Interviewer: The target is Immunity protein 53 from Lentzea, with this sequence: MRDDLPETVPSAHRLEAWTTAGDLLGCWDGTEAAAVLELVATFPGEEGMRCFNPGYAIWAYSADGEFLFDLEFCYRCNWVGVREQGQRQRLVPFEPESVPAKELLARFLAFEPSTRD

The starting nanobody, numbered sequentially along its chain, is: EVQLLESGGGEVQPGGSLRLSCAASGFTFRHAVMSWYRQAPGKQREWVSTIYHNGDTFYAESVKGRFTISRDNAKNTLYLQMSSLRAEDTAVYYCAKTYGLAFAEDEENVQYWGQGTLVTVKP

Designer: Every structure and binding effect discussed here is predicted, and none is measured.

Interviewer: What does Ala102Ser, in the binder's CDR3, do?

Designer: It ranks about level with the starting design, which remains the baseline. Serine keeps alanine's contact with the target's Leu91 and adds a hydrogen bond to Gln89, with no evident benefit.

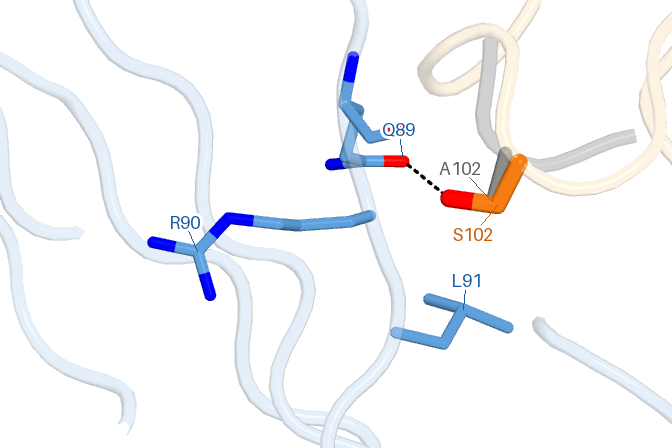
Ala102Ser beside target Gln89 and Leu91, with the old side chain gray, the new one orange and target residues blue. Each close-up shows one of several predicted models, with close polar atoms joined by dashes; the discussion ignores those that don't recur across predictions.

Interviewer: And Tyr99Arg with Phe103Gly, in the same loop?

Designer: The pair ranks better and becomes the baseline. Tyrosine lies against target Phe52, Asn53 and Pro54, and phenylalanine against Phe52 and Leu91. Arginine only grazes Asn53, and glycine has no stable partner. These losses don't explain the gain, and neither substitution can be credited alone.

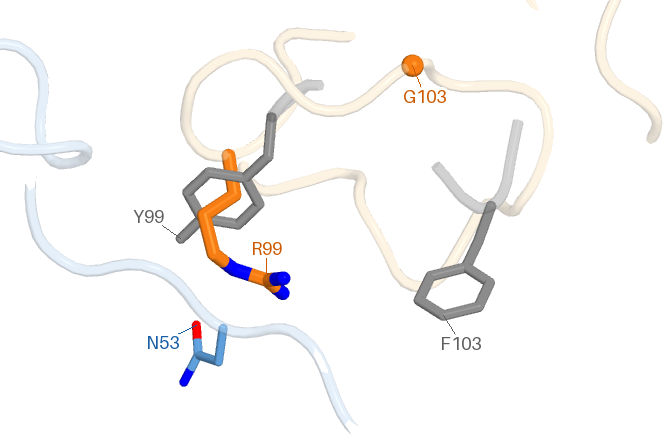
Tyr99Arg and Phe103Gly with target Asn53, the old binder overlaid on the new pose.

Interviewer: What about Tyr52Ile and Asp56Met in CDR2, with Glu105Lys in CDR3?

Designer: That variant scores far below the baseline and cannot be placed reliably on the target. In the baseline, binder Tyr52 rests on target Arg83, while binder Asp56 and Glu105 form salt bridges with Arg83 and Arg88, respectively. Losing both acids opposite those arginines is a plausible cause.

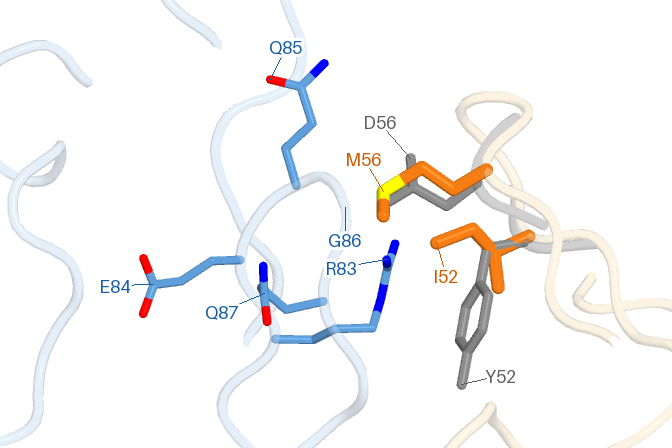
Asp56Met and Tyr52Ile near target Arg83 and Gly86, the variant overlaid on the earlier pose.

Interviewer: How do His31Asn in CDR1, Asn54Met in CDR2 and Arg99Thr fare?

Designer: Together they are predicted to impair binding severely, leaving the pose uncertain. Beforehand, histidine touches target Trp18 and Trp59, and binder Asn54 meets target Phe67 and hydrogen-bonds to Arg83. Arginine has little contact to lose, but the effects can't be separated.

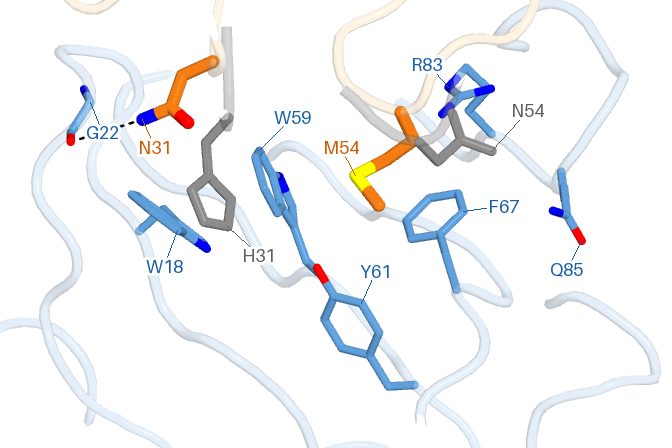
His31Asn and Asn54Met with target Trp18, Trp59, Phe67 and Arg83.

Interviewer: Suppose the substitutions are His31Ala, His53Met and Asn54Trp.

Designer: The predicted effect is strongly negative, with no dependable pose. In the baseline, CDR2's His53 sits against target Trp59 and Phe67 and hydrogen-bonds to Asp70. Hydrophobic replacements may suit this mixed aromatic and charged patch poorly.

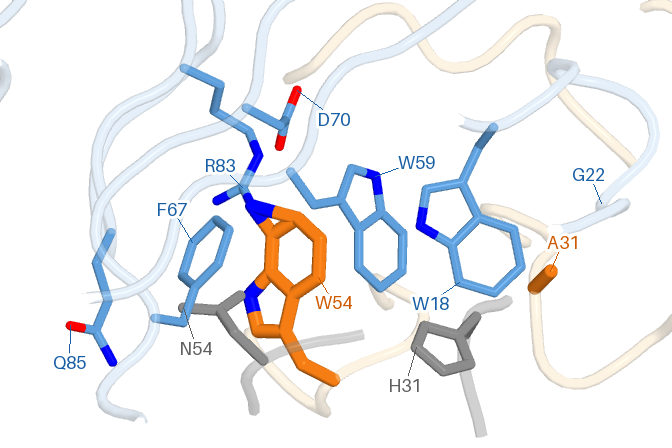
Asn54Trp and His31Ala with target Trp18, Trp59, Phe67 and Arg83.

Interviewer: And Asn54Phe with Arg99Lys?

Designer: It ranks far worse, and its placement is unresolved. Lysine preserves the positive charge, whereas phenylalanine cannot reproduce asparagine's hydrogen bond to target Arg83. That suggests position 54 as the cause without isolating it.

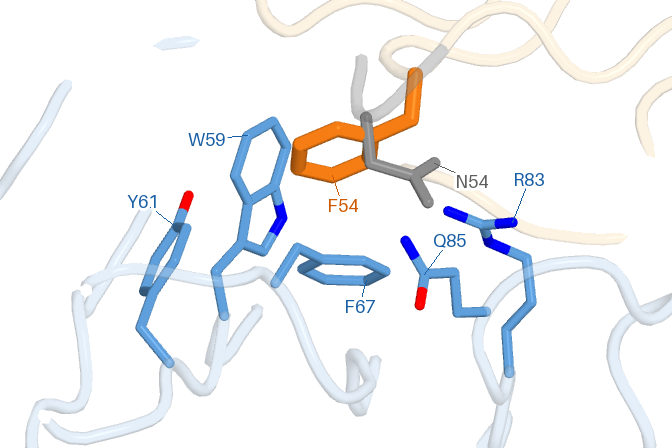
Asn54Phe near target Phe67, Arg83 and Gln85.

Interviewer: What happens with His31Val alone?

Designer: The ranking hardly moves, so the baseline stays. Valine retains the contacts with target Trp18 and Trp59 and reaches Gly22, suggesting that a small hydrophobic group can stand in for the ring.

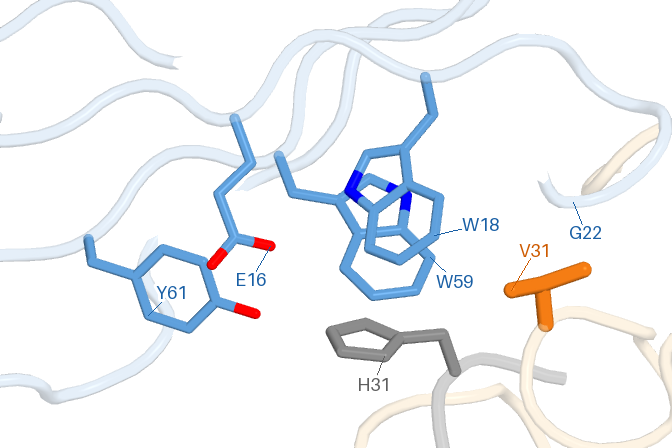
His31Val among target Trp18, Gly22 and Trp59.

Interviewer: And Asn54Asp alone?

Designer: It scores far below the baseline, with no trustworthy pose. Aspartate is nearly asparagine's shape, so the site by target Phe67 and Arg83 seems to prefer a neutral amide. Stripping water from a charge beside an aromatic ring could be costly.

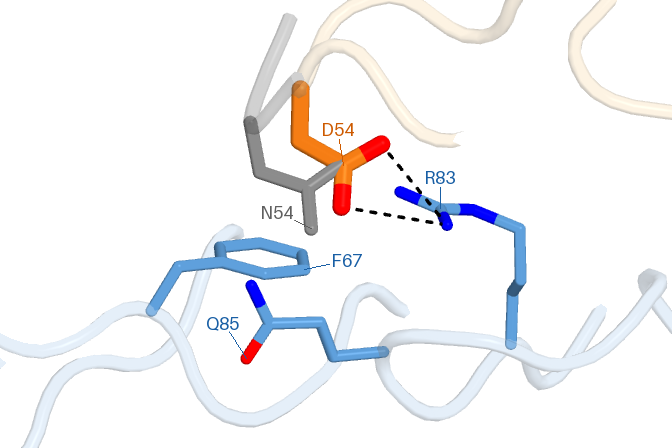
Asn54Asp beside target Phe67, Arg83 and Gln85.

Interviewer: What does Gly100Ser do in CDR3?

Designer: It is predicted to improve binding and is carried forward. Glycine only brushes target Thr20 and Glu72, while serine settles against Pro54. Binder His31 also gains a hydrogen bond to the target's Thr19 backbone, and binder Ala102 meets target Phe52. Being less flexible, serine may help steady the loop.

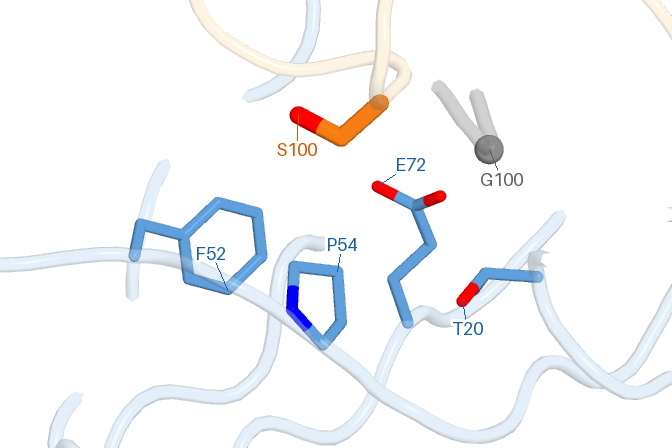
Gly100Ser with target Thr20, Phe52, Pro54 and Glu72.

Interviewer: What if His31Val, Asn54Asp and Ala102Ser are now combined?

Designer: The variant ranks far worse. Valine loses histidine's contacts with target Thr19 and Thr20, and serine adds packing against Gln89. Aspartate stays on Phe67 and even forms a salt bridge with Arg83. Its result alone makes it the likeliest cause, however attractive that charge pair looks.

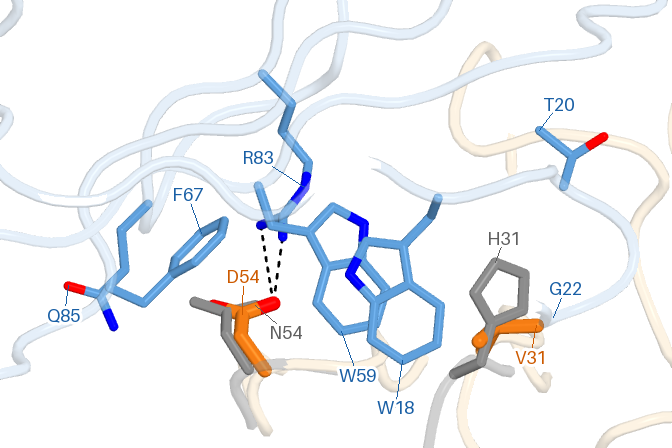
His31Val and Asn54Asp with target Trp18, Trp59, Phe67 and Arg83.

Interviewer: How about Arg30Asn in CDR1?

Designer: The predicted effect is negative, so arginine stays. It forms a salt bridge with target Glu16 and leans on Trp18. Asparagine keeps neither contact, probably for want of charge and reach.

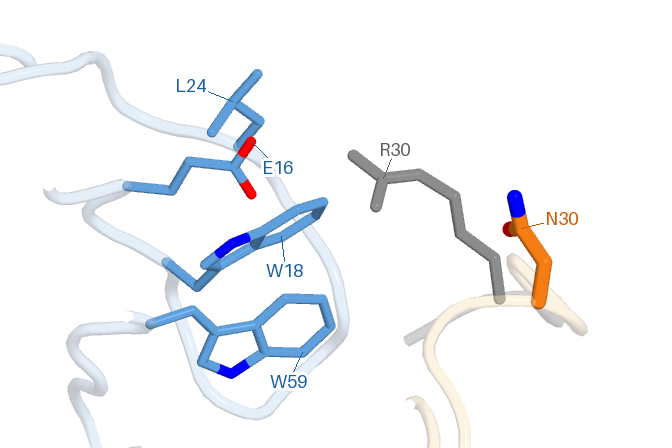
Arg30Asn near target Glu16 and Trp18.

Interviewer: And His31Val and Ala32Phe in CDR1, with Ala102Ser?

Designer: This variant scores far above the baseline and replaces it. Phenylalanine covers target Ala21 and Gly22, where alanine has no lasting contact, and valine sits against Trp18, Gly22 and Trp59. Binder position 102 leaves target Phe52 and Gln89 to hydrogen-bond with Asp70 and, through its backbone, Glu72. Binder Ser100 also gains a bond to Glu72. This comparison alone can't divide the credit.

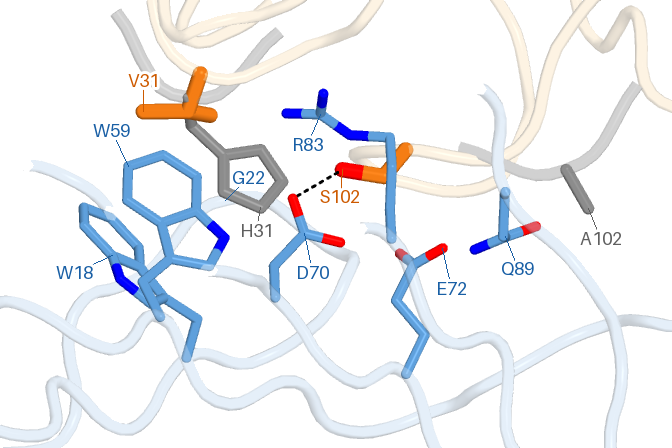
His31Val and Ala102Ser with target Trp18, Trp59, Asp70 and Glu72.

Interviewer: What follows from Leu101Lys and Ser102Asp in CDR3?

Designer: They are predicted to impair binding greatly. Leucine nestles against target Trp18, Thr20 and Trp59, while lysine leaves them and forms a salt bridge with Glu72. Aspartate loses serine's bonds to Asp70 and Glu72 and meets Gln89 instead. Lost hydrophobic packing and repulsion between acids could both contribute.

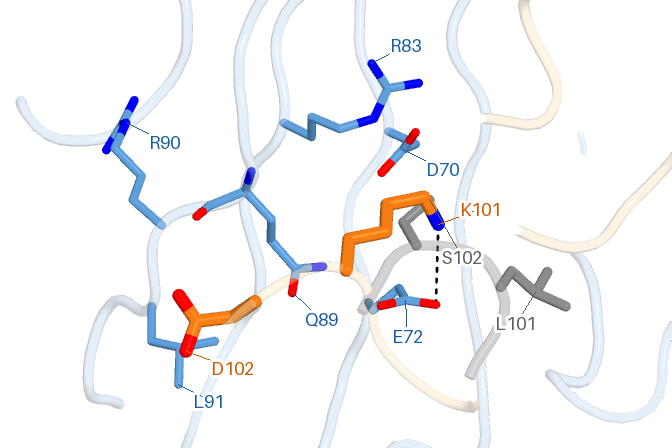
Leu101Lys and Ser102Asp with target Asp70, Glu72 and Gln89, the old binder overlaid on the new pose.

Interviewer: And Arg99Tyr, Ser100Gly and Ala104Gly, all in CDR3?

Designer: The predicted effect is roughly neutral, and the baseline holds. Tyrosine touches target Asn53 as arginine does. Binder Gly100 loses serine's hydrogen bond to target Glu72, while Gly104 gains a backbone bond to target Gln89. These changes may offset one another.

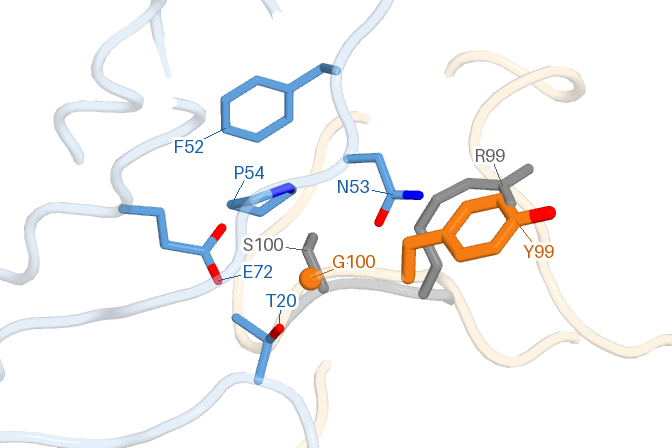
Ser100Gly and Arg99Tyr near target Asn53, Pro54 and Glu72.

Interviewer: What does His53Leu do in CDR2?

Designer: It ranks far worse. Histidine contacts target Trp59 and Phe67 while hydrogen-bonding to Asp70 and Arg83, and leucine keeps only Trp59. The site appears to need a flat ring with polar atoms, which leucine lacks.

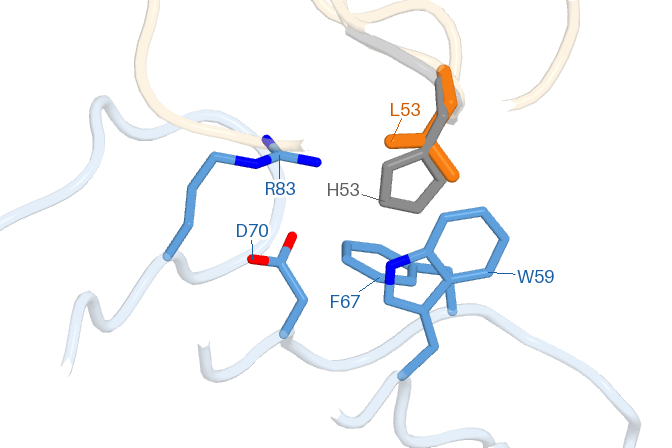
His53Leu among target Trp59, Phe67, Asp70 and Arg83.

Interviewer: How do Tyr52Thr, Asp56Ser and Gly103Ala compare?

Designer: They score far below the baseline. Threonine still touches target Arg83, and serine keeps the hydrogen bond to the Gly86 backbone, but the salt bridge with Arg83 is gone. Alanine loses glycine's backbone bond to target Glu72. Either loss could matter, though no substitution is isolated.

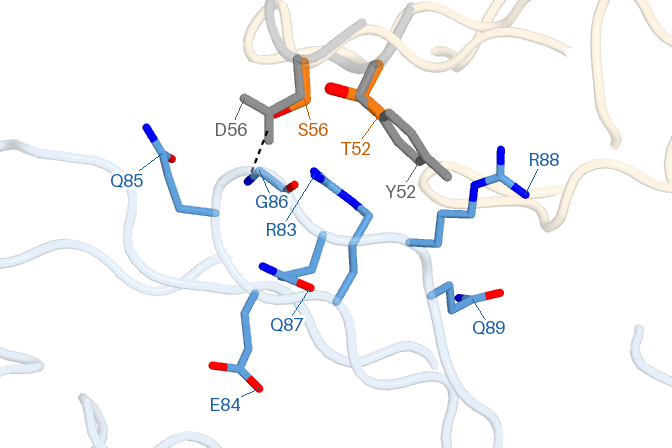
Asp56Ser and Tyr52Thr near target Arg83 and Gly86.

Interviewer: And Phe32Ala by itself?

Designer: The predicted effect is strongly negative. Alanine gives up the ring's contacts with target Ala21 and Gly22. This isolates binder Phe32 as an important contributor, probably because such small target residues leave room for a broad side chain.

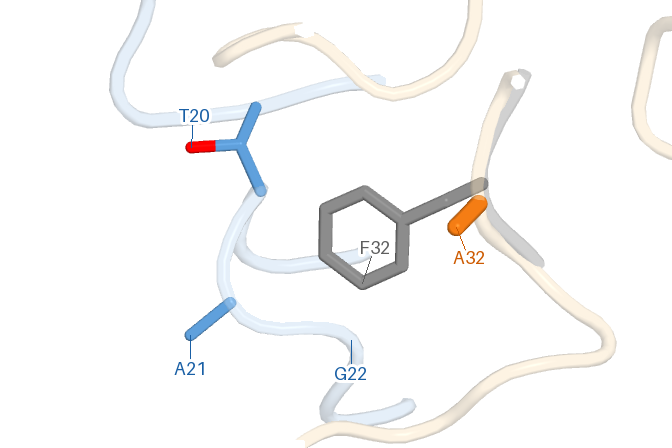
Phe32Ala beside target Thr20, Ala21 and Gly22.

Interviewer: Which design ranks best overall?

Designer: The one carrying His31Val, Ala32Phe, Tyr99Arg, Gly100Ser, Ala102Ser and Phe103Gly. It ranks far better than the start, and its interface is predicted with confidence. Its sequence is: EVQLLESGGGEVQPGGSLRLSCAASGFTFRVFVMSWYRQAPGKQREWVSTIYHNGDTFYAESVKGRFTISRDNAKNTLYLQMSSLRAEDTAVYYCAKTRSLSGAEDEENVQYWGQGTLVTVKP

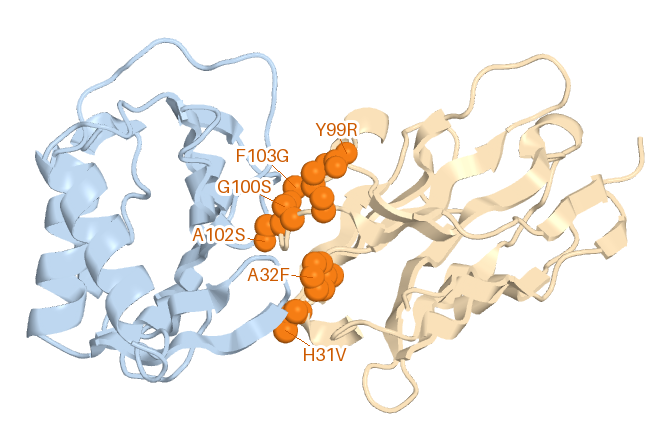
The whole final complex, with the target pale blue, the binder pale orange and side chains that differ from the start as orange spheres.

Interviewer: So what does this target want from a binder?

Designer: In CDR1, the predictions favor Phe32 over the target's Ala21 and Gly22, and Arg30 for its Glu16. Position 31 accepts valine or histidine against the target's tryptophans.

In CDR2, they favor the polar ring of His53 and the neutral amide of Asn54, both meeting target Phe67 and Arg83. Keeping binder Tyr52 and Asp56 by that arginine, and CDR3's Glu105 by target Arg88, also looks favorable, though only combined substitutions support this.

In CDR3, they favor hydrophobic Leu101 on the target's tryptophans, with small Ser100, Ser102 and Gly103 offering hydrogen bonds to its acidic Asp70 and Glu72. That evidence also comes mostly from combinations, and position 99 appears to allow arginine or tyrosine.

They disfavor shrinking position 32 to alanine, leucine at 53, aspartate at 54, and the combinations that replace Asn54, remove Asp56 or put charges at 101 and 102. A new salt bridge is no assurance of better predicted binding.